Mutating an antibody Fv against a Lactiplantibacillus barstar-domain protein

Target, a barstar (barnase inhibitor) domain-containing protein: MKKNTISYVDKVELVSLKERLNDLNYFVVTIPGKKICTFRQYLNFMGKKFKMPDYAGFAAYSDWMTDLSWIPNQKIAVIINEYGRFMNKKPKLKSLIMDSFEDDILPFWEKDVVQFMVGGKPRIFEVYIVK

Starting antibody Fv: VH: EVQLVESGGGLVQPGGSLRLSCAASGFTISSAFIHWVRQSPGKGLEWVARIDPYNGNTRYADSVKGRFTISADTSKNTAYLQMNSLRAEDTAIYYCSRHNKLGYYYFDYWGQGTLVTVSS VL: DIQMTQSPILLSASVGDRVTITCRASQDIFNDLAWYQQRTNGSPRLLIYSASTLQSGVPSRFSGSRSGTDFTLTISSLQPEDEADYYCQQYFYPVTTFGAGTKVEIK

Predicted complex (target, then binder):
């Protein structure tokens, strides 16, 4: 039941989803999928939205996504709008991003954080895909 | 002047334990990531572990997960590597290195290294 | 893990020679590559980061370049103090990896 997952959401439900997430004090990042065409655009967007100290490369991005100590929220959501357009010309890099959520970021915040961070506590971290 | 000084290396039998220290001066370790990188004739340079001393967040290479623990004491400006269940393949010179948090994952300063030999 | 293949393993050259060392990544790492120098009995010293950016205090005879997944370190005029081992490092992927090294000897 309580697992950090990637979920599909219909576009008509997006407004109510965003209202619910806001009411529950989620830190919410909404990716404009049709505007993110390159890996550099992705890293820059996420670095700015997550207020990362640096986001020049994927390793730095990955480190900071499993740190987030400057974000006090215990619940985090990433919404990817226009998923079909999101990096659609770079399928290998699109897969790298989505695999990073599924295999690294979501499990870290669900459970691994207690092993790797002194005083680390699990967070709710949800990813929503919108067509 | 940024300096990193490793200590605590030595000869140890397989299955044994050692604790390495990395004393930093010229900067506050909580302003950077501190890494351990080892060098051996068989495997060359190999990243081992890193810590963010500000919040205690750690990462480990698969080859050392569950056996090694990286830690830091910011009041002593020092990082540590506790090595347990040592194996012959852990024989190497162990360097600590600095990764500036506002930069990429490259290492701008390295210590002089401390030798760990795991042998019967 | 990303494999970094360096060549040559050993390079013998005269003072004043132009020296080129190559490093090939097994996957695209963009410009996230660093070069290090290690003299006998010394620690690694950062020379170049971001494939081509010279670290402060490094002589201008050192330069780096990228063509796809192939990276080069060039010493435009080899000096006696350049006798060392040279390593590349990729830092695009979270588990950073190093090349096996190139020994540069003065003949």
């Amino acid at each position: 039941m309580k697992k950090n997952t990637i979920s599909y959401v219909d576009k008509v439900e997006l407004v109510s989803l965003k209202e619910r997430l806001n009411d529950l004090n989620y830190f919410v990042v909404t990716i404009p999928g049709k505007k993110i065409c390159t890996f550099r655009q992705y890293l820059n967007f996420m670095g700015k939205k997550f207020k990362m100290p640096d986001y020049a490369g994927f390793a730095a991005y990955s480190d900071w996504m499993t740190d987030l100590s400057w974000i006090p929220n215990q619940k985090i959501a990433v919404i990817i709008n226009e998923y079909g357009r999101f990096m659609n010309k770079k399928p290998k890099l699109k897969s790298l991003i989505m695999d990073s959520f599924e295999d690294d970021i979501l499990p870290f915040w669900e459970k691994d954080v207690v092993q790797f961070m002194v005083g680390g506590k699990p967070r709710i971290f949800e990813v929503y895909i919108v067509k | 002047e940024v300096q990193l000084v490793e200590s605590g290396g030595g000869l140890v039998q397989p299955g044994g334990s050692l604790r390495l220290s990395c004393a930093a001066s010229g900067f506050t370790i909580s302003s950077a990531f501190i890494h351990w990188v080892r060098q051996s004739p068989g495997k060359g340079l190999e990243w081992v572990a890193r810590i963010d001393p500000y919040n205690g967040n750690t990462r480990y290479a698969d080859s050392v997960k569950g056996r090694f623990t990286i830690s830091a004491d910011t009041s002593k400006n020092t990082a540590y590597l506790q090595m347990n269940s040592l194996r012959a393949e852990d024989t190497a010179i162990y360097y600590c290195s600095r990764h500036n948090k506002l930069g990429y994952y490259y290492f701008d300063y390295w210590g002089q290294g401390t030798l760990v030999t795991v042998s019967s | 893990d990303i494999q970094m293949t360096q060549s040559p393993i050993l390079l013998s050259a005269s003072v004043g020679d132009r020296v080129t060392i190559t490093c090939r990544a097994s996957q695209d790492i963009f410009n996230d590559l660093a070069w290090y120098q290690q003299r006998t009995n010394g620690s690694p010293r950062l020379l170049i980061y971001s494939a081509s950016t010279l670290q402060s205090g490094v002589p201008s005879r050192f330069s780096g370049s990228r063509s796809g997944t192939d990276f080069t370190l060039t010493i435009s005029s080899l000096q006696p103090e350049d006798e060392a081992d040279y390593y590349c490092q990729q830092y695009f992927y979270p588990v950073t990896t190093f090349g096996a090294g190139t020994k540069v000897e003065i003949k």

Heavy- and light-chain residues are prefixed H: and L:, and target residues have no prefix. Numbering runs sequentially along each chain. Every structure, and every judgment that binding rose, fell or held, came from computation rather than measurement.

The site centered on a helical stretch of the target carrying the acidic D63 and D67 beside W64. Initially, H:R50 and H:R59 formed salt bridges with D63, CDR-H2 reached the loop at F116 and M117, and CDR-H3 lay over A56, A59 and W64. The light chain covered a hydrophobic patch of F39, F58, L93 and L96. Each candidate was made from, and compared with, the parent sequence, meaning the best design up to that point.

Candidate 1 combined L:D32Q and L:F92V. L:D32 had grazed G57, while L:F92 had rested against F39 and F58 and shared a backbone hydrogen bond with A59. This form was predicted to grip the target far less tightly, and no reliable complex emerged. Valine may have been too small to replace the ring, though the two effects could not be separated.

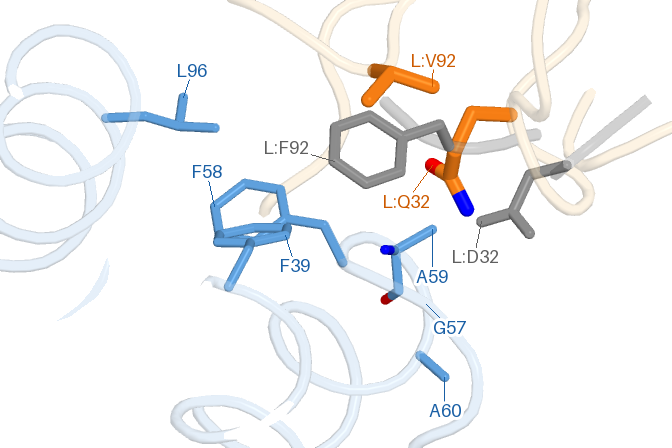
L:F92V and L:D32Q near F39, G57, F58 and A59, with old side chains gray, new ones orange and target residues blue. The close-ups each come from a single predicted structure, whose polar contacts are dashed; the text counts only contacts that most of the models share.

Candidate 2 carried H:F33H, at a CDR-H1 ring that had leaned on W64. The mutation pushed predicted binding upward and entered the parent sequence. The histidine made no lasting contact, but H:R59 gained a salt bridge with D104 and L:Y93 reached F58. The smaller, more polar ring perhaps let neighboring loops settle closer.

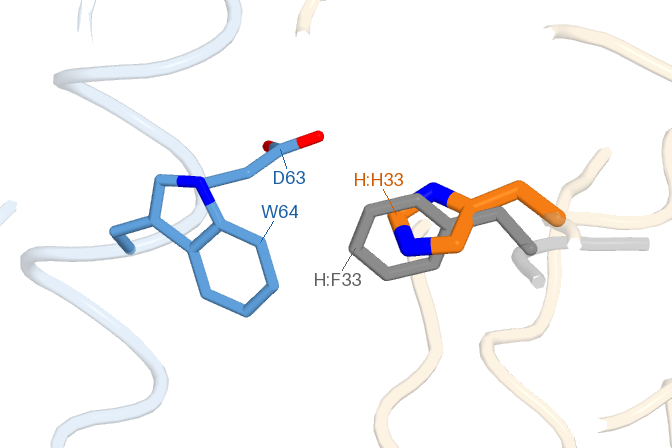
H:F33H beside D63 and W64.

Candidate 3 paired H:K101I with H:Y104I in CDR-H3. The lysine now only skimmed D54, and the tyrosine lay on A56. In the model, this form performed far worse than the parent sequence and could not be placed with confidence. Losing a positive charge near an acidic surface, losing the ring, or both could have been responsible.

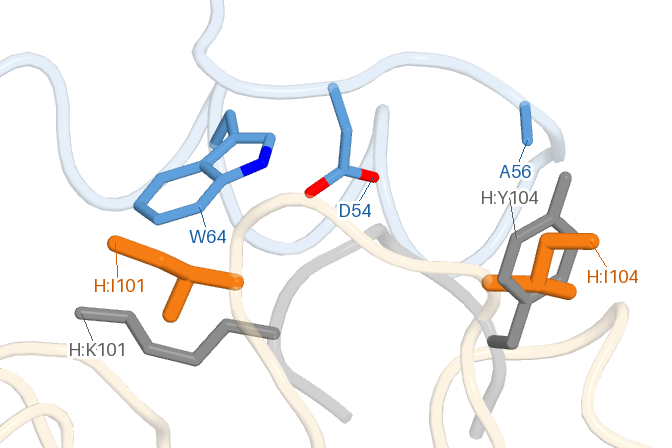
H:K101I and H:Y104I with D54, A56 and W64.

Candidate 4 replaced two glycines through H:G56M and H:G103N. H:G56 had brushed F116, M117 and V118, and the backbone of H:G103 had hydrogen-bonded to D54. The computed grip was much weaker. The methionine met V118, but the asparagine hardly reached D54, and the bridge from H:R59 to D104 disappeared. Either loop may have needed glycine's backbone freedom.

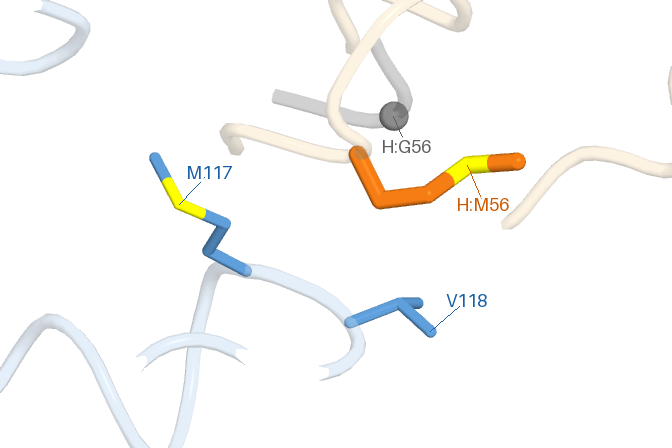
H:G56M next to M117 and V118.

Candidate 5 introduced H:A32S and H:Y105T. The alanine had no consistent target contact, whereas the tyrosine covered A59, A60 and D63 and hydrogen-bonded to D63. The pair drove predicted binding sharply downward, leaving no dependable model of the complex. Threonine was plausibly too short to reach D63, although the serine could also have contributed.

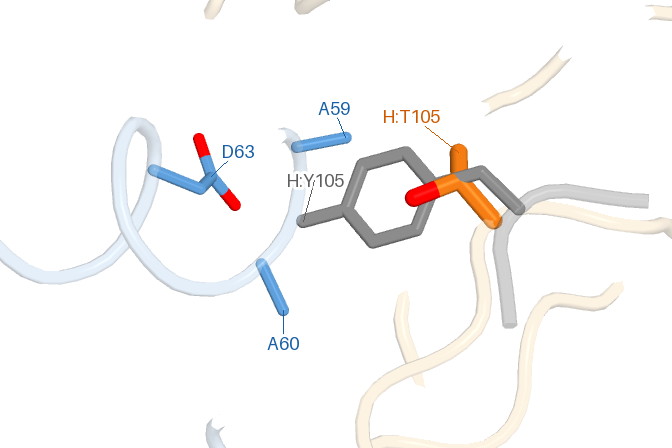
H:Y105T over A59, A60 and D63.

Candidate 6 exchanged aromatics through H:Y104F and L:F92W. The old rings had sat on A56 and on F39 and F58, respectively, with L:F92 also backbone-bonded to A59. This form was predicted to fare far worse than the parent sequence, and its placement was uncertain. The missing hydroxyl or the bulkier indole may explain why keeping both positions aromatic was not enough.

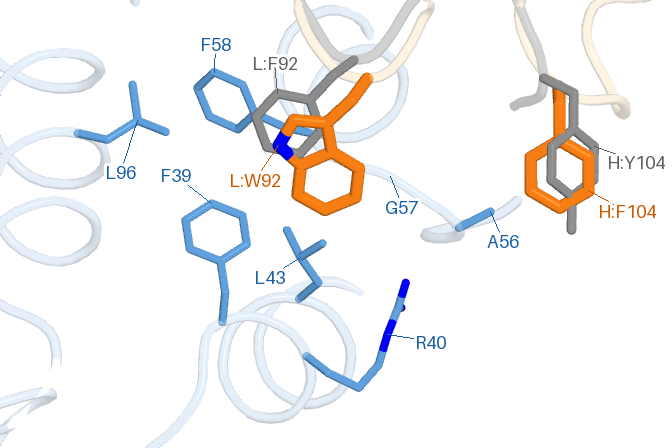
L:F92W and H:Y104F among F39, A56, F58 and L96.

Candidate 7 carried H:Y104G alone, removing the side chain that lay against A56. The glycine form was expected to hold the target far less tightly, and no convincing binding mode was found. Made in isolation, the mutation suggested that this tyrosine mattered more than its modest contact implied.

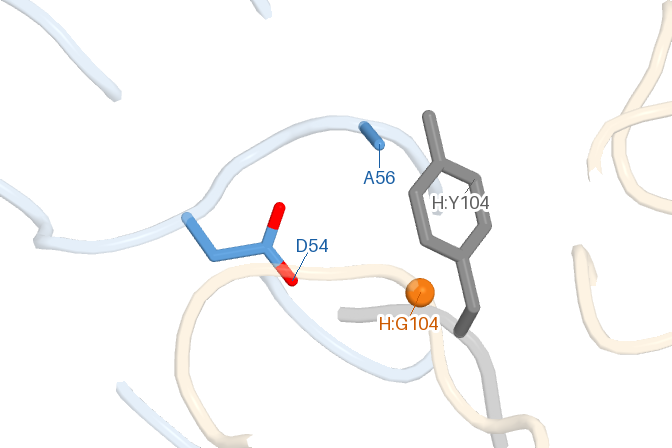
H:Y104G near D54 and A56.

Candidate 8 combined H:K101R and H:Y105R. The lysine had been in faint contact with D54, and the tyrosine had spanned A59, A60 and D63, hydrogen-bonding to the last. Together they pushed predicted binding strongly upward, and both joined the parent sequence. H:R101 lay against W64 and formed a salt bridge with D67, while H:R105 touched A60 and bridged to D63. H:L102 also gained contact with D54, and H:Y104 a hydrogen bond to the A56 backbone. Long, positively charged side chains apparently suited this acidic helix, but neither arginine could be credited alone.

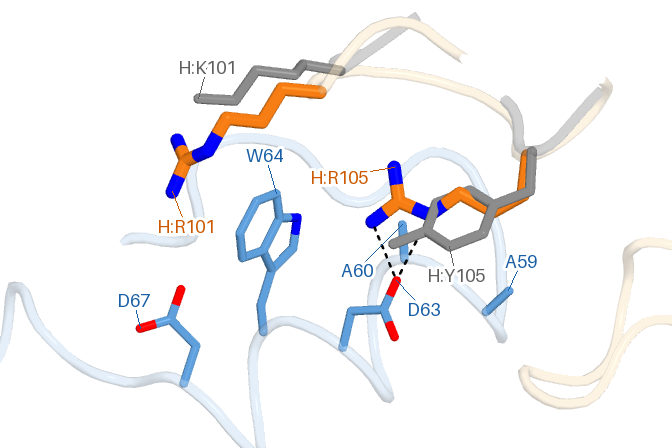
H:Y105R and H:K101R facing A60, D63, W64 and D67.

Candidate 9 made H:L102Y and H:R105F. The leucine had nestled against P53 and D54, and the arginine had touched A60 and paired with D63. The modelled performance fell far below that of the parent sequence. H:Y102 kept the leucine's contacts and added W64, and H:F105 covered A59, A60 and D63 without a salt bridge. Broader packing seemingly could not replace the charge pair, though the tyrosine may have carried its own cost.

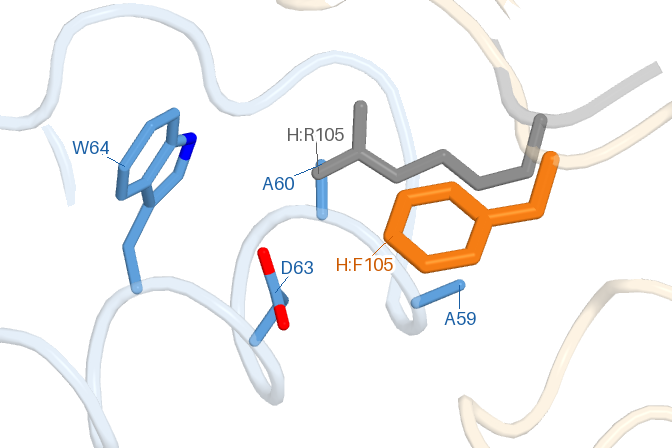
H:R105F against A59, A60, D63 and W64.

Candidate 10 made H:Y104G in the new parent sequence, where the tyrosine both rested on A56 and hydrogen-bonded to its backbone. The predicted grip was far looser. A complex was modelled this time, but glycine made no persistent contact, so the arginines evidently did not make the tyrosine dispensable.

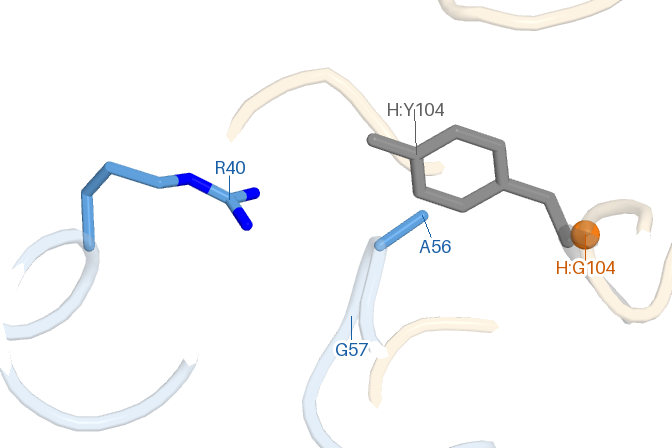
H:Y104G near R40, A56 and G57.

Candidate 11 tried H:Y104R at the same contact with A56. The mutation sent computed binding steeply downward, with no trustworthy arrangement of the partners. Along with the other substitutions here, this suggested a need for tyrosine's particular shape and hydroxyl. Repulsion from the nearby R40 may have added to the loss.

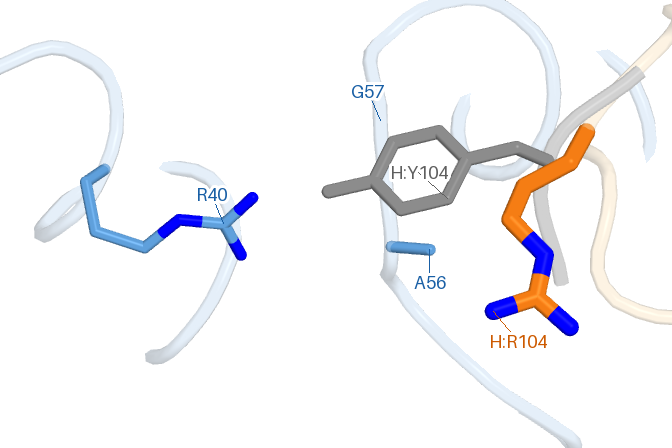
H:Y104R laid onto the parent sequence's pose, with R40, A56 and G57.

Candidate 12 carried H:G56F, where glycine had lightly touched F116 and V118. This form was predicted to perform worse than the parent sequence. The ring only grazed V118. As with methionine earlier, a large side chain may have disturbed the CDR-H2 turn while offering little in return.

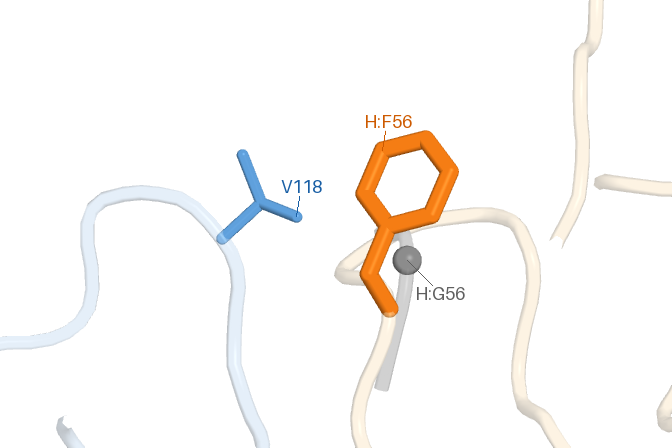
H:G56F beside V118.

Candidate 13 introduced H:Y54N at a CDR-H2 position with no regular target contact. The asparagine form was predicted to grip more tightly and became the parent sequence. It made no stable contact either, so the contacts did not explain the gain.

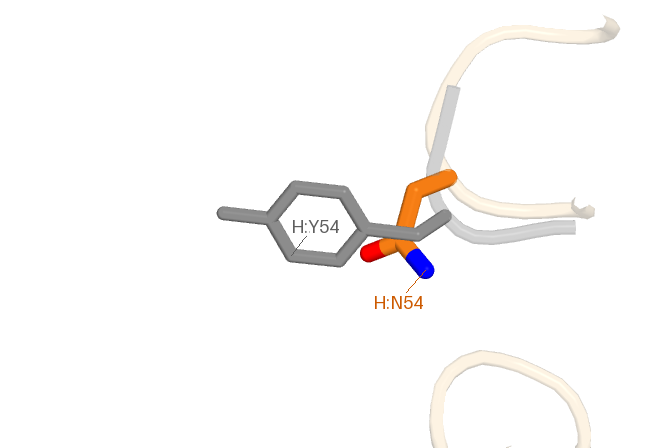
H:Y54N, with no target residue close enough to be drawn.

Candidate 14 carried L:F30L in CDR-L1, where the ring had pressed against F39 and L93. Predicted binding went essentially nowhere, and the parent sequence was retained. Leucine only brushed F39, suggesting that this edge of the hydrophobic patch contributed little.

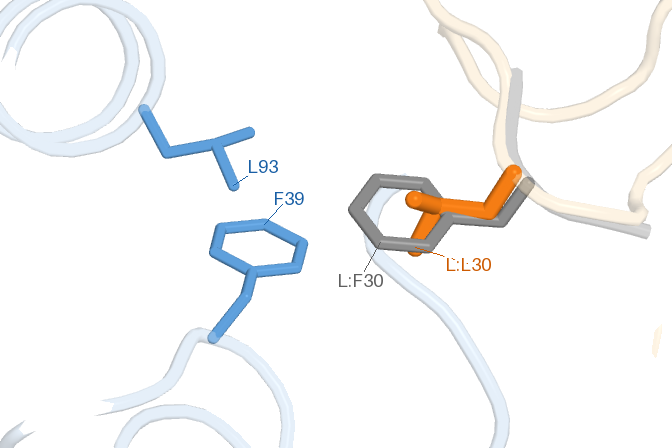
L:F30L with F39 and L93.

Candidate 15 made H:L102I, at the leucine lying on P53 and D54. In the prediction, it did far worse than the parent sequence. The binder shifted, bringing isoleucine against T66, D104, F108 and F116, and H:R59 lost its bridges to D63 and D104. Branching close to the backbone may have been incompatible with the original fit of CDR-H3.

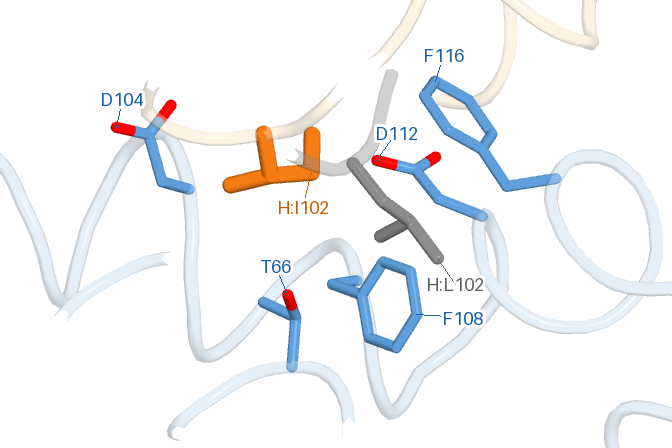
H:L102I with T66, D104, F108 and F116, the old binder laid onto the new pose.

Candidate 16 introduced L:Y93D, replacing a CDR-L3 ring seated on F58 and L96. This form was expected to grip much less tightly. The binder adopted a different pose, in which the aspartate found no steady partner. A short, charged side chain was probably a poor match for that hydrophobic surface.

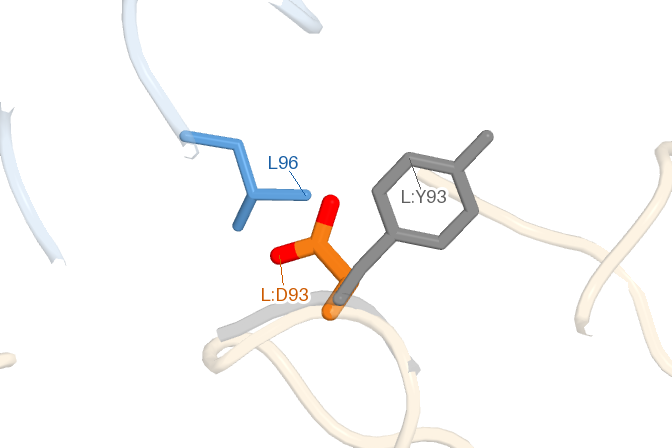
L:Y93D near L96, the old binder laid onto the new pose.

Candidate 17 paired H:R50L with H:R59T. Both arginines had formed salt bridges with D63, and H:R59 had also bridged to D104 and hydrogen-bonded to T66. The mutations pushed predicted binding far downward, and no credible complex remained. Loss of charge pairing was the likely cause, though each arginine's share was unresolved.

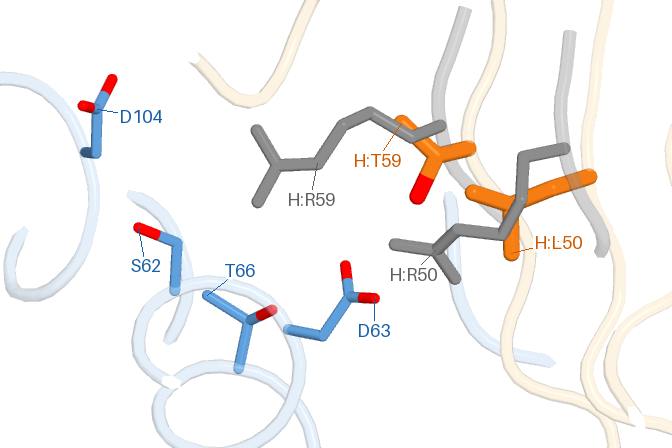
H:R59T and H:R50L around S62, D63, T66 and D104.

Candidate 13 was the best design overall, carrying H:F33H, H:Y54N, H:K101R and H:Y105R. It was predicted to bind far better than the starting Fv, with a confidently modelled interface.

Final sequence: VH: EVQLVESGGGLVQPGGSLRLSCAASGFTISSAHIHWVRQSPGKGLEWVARIDPNNGNTRYADSVKGRFTISADTSKNTAYLQMNSLRAEDTAIYYCSRHNRLGYRYFDYWGQGTLVTVSS VL: DIQMTQSPILLSASVGDRVTITCRASQDIFNDLAWYQQRTNGSPRLLIYSASTLQSGVPSRFSGSRSGTDFTLTISSLQPEDEADYYCQQYFYPVTTFGAGTKVEIK

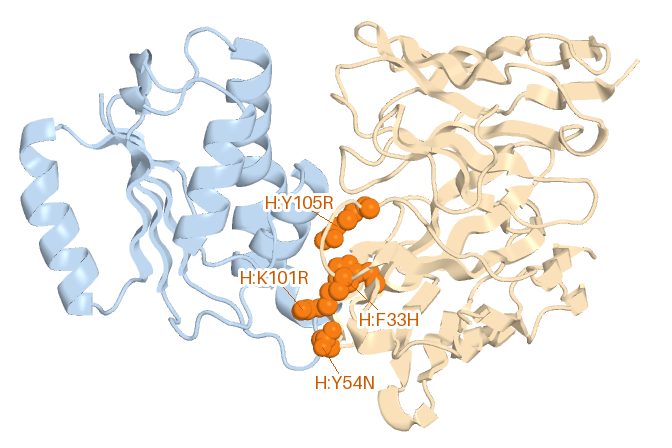
The whole final complex, with the target pale blue, the binder pale orange and side chains that differ from the start as orange spheres.

For this target, the predictions favored arginines facing the acidic residues: H:R50, H:R59 and H:R105 at D63, H:R101 at D67 and W64, and H:R59 also at D104. Along the P53 to A56 loop, they favored leucine at H:102, tyrosine at H:104 and, on evidence from a paired mutation, glycine at H:103. The hydrophobic patch was best served by L:F92 and L:Y93, while L:30 tolerated leucine. Smaller polar residues were preferred at H:33 and H:54, away from direct contact. The changes to avoid were stripping charge from the arginine cluster, replacing H:Y104, adding bulk at H:56, moving the branch at H:102 toward the backbone, and placing an acid against the hydrophobic patch.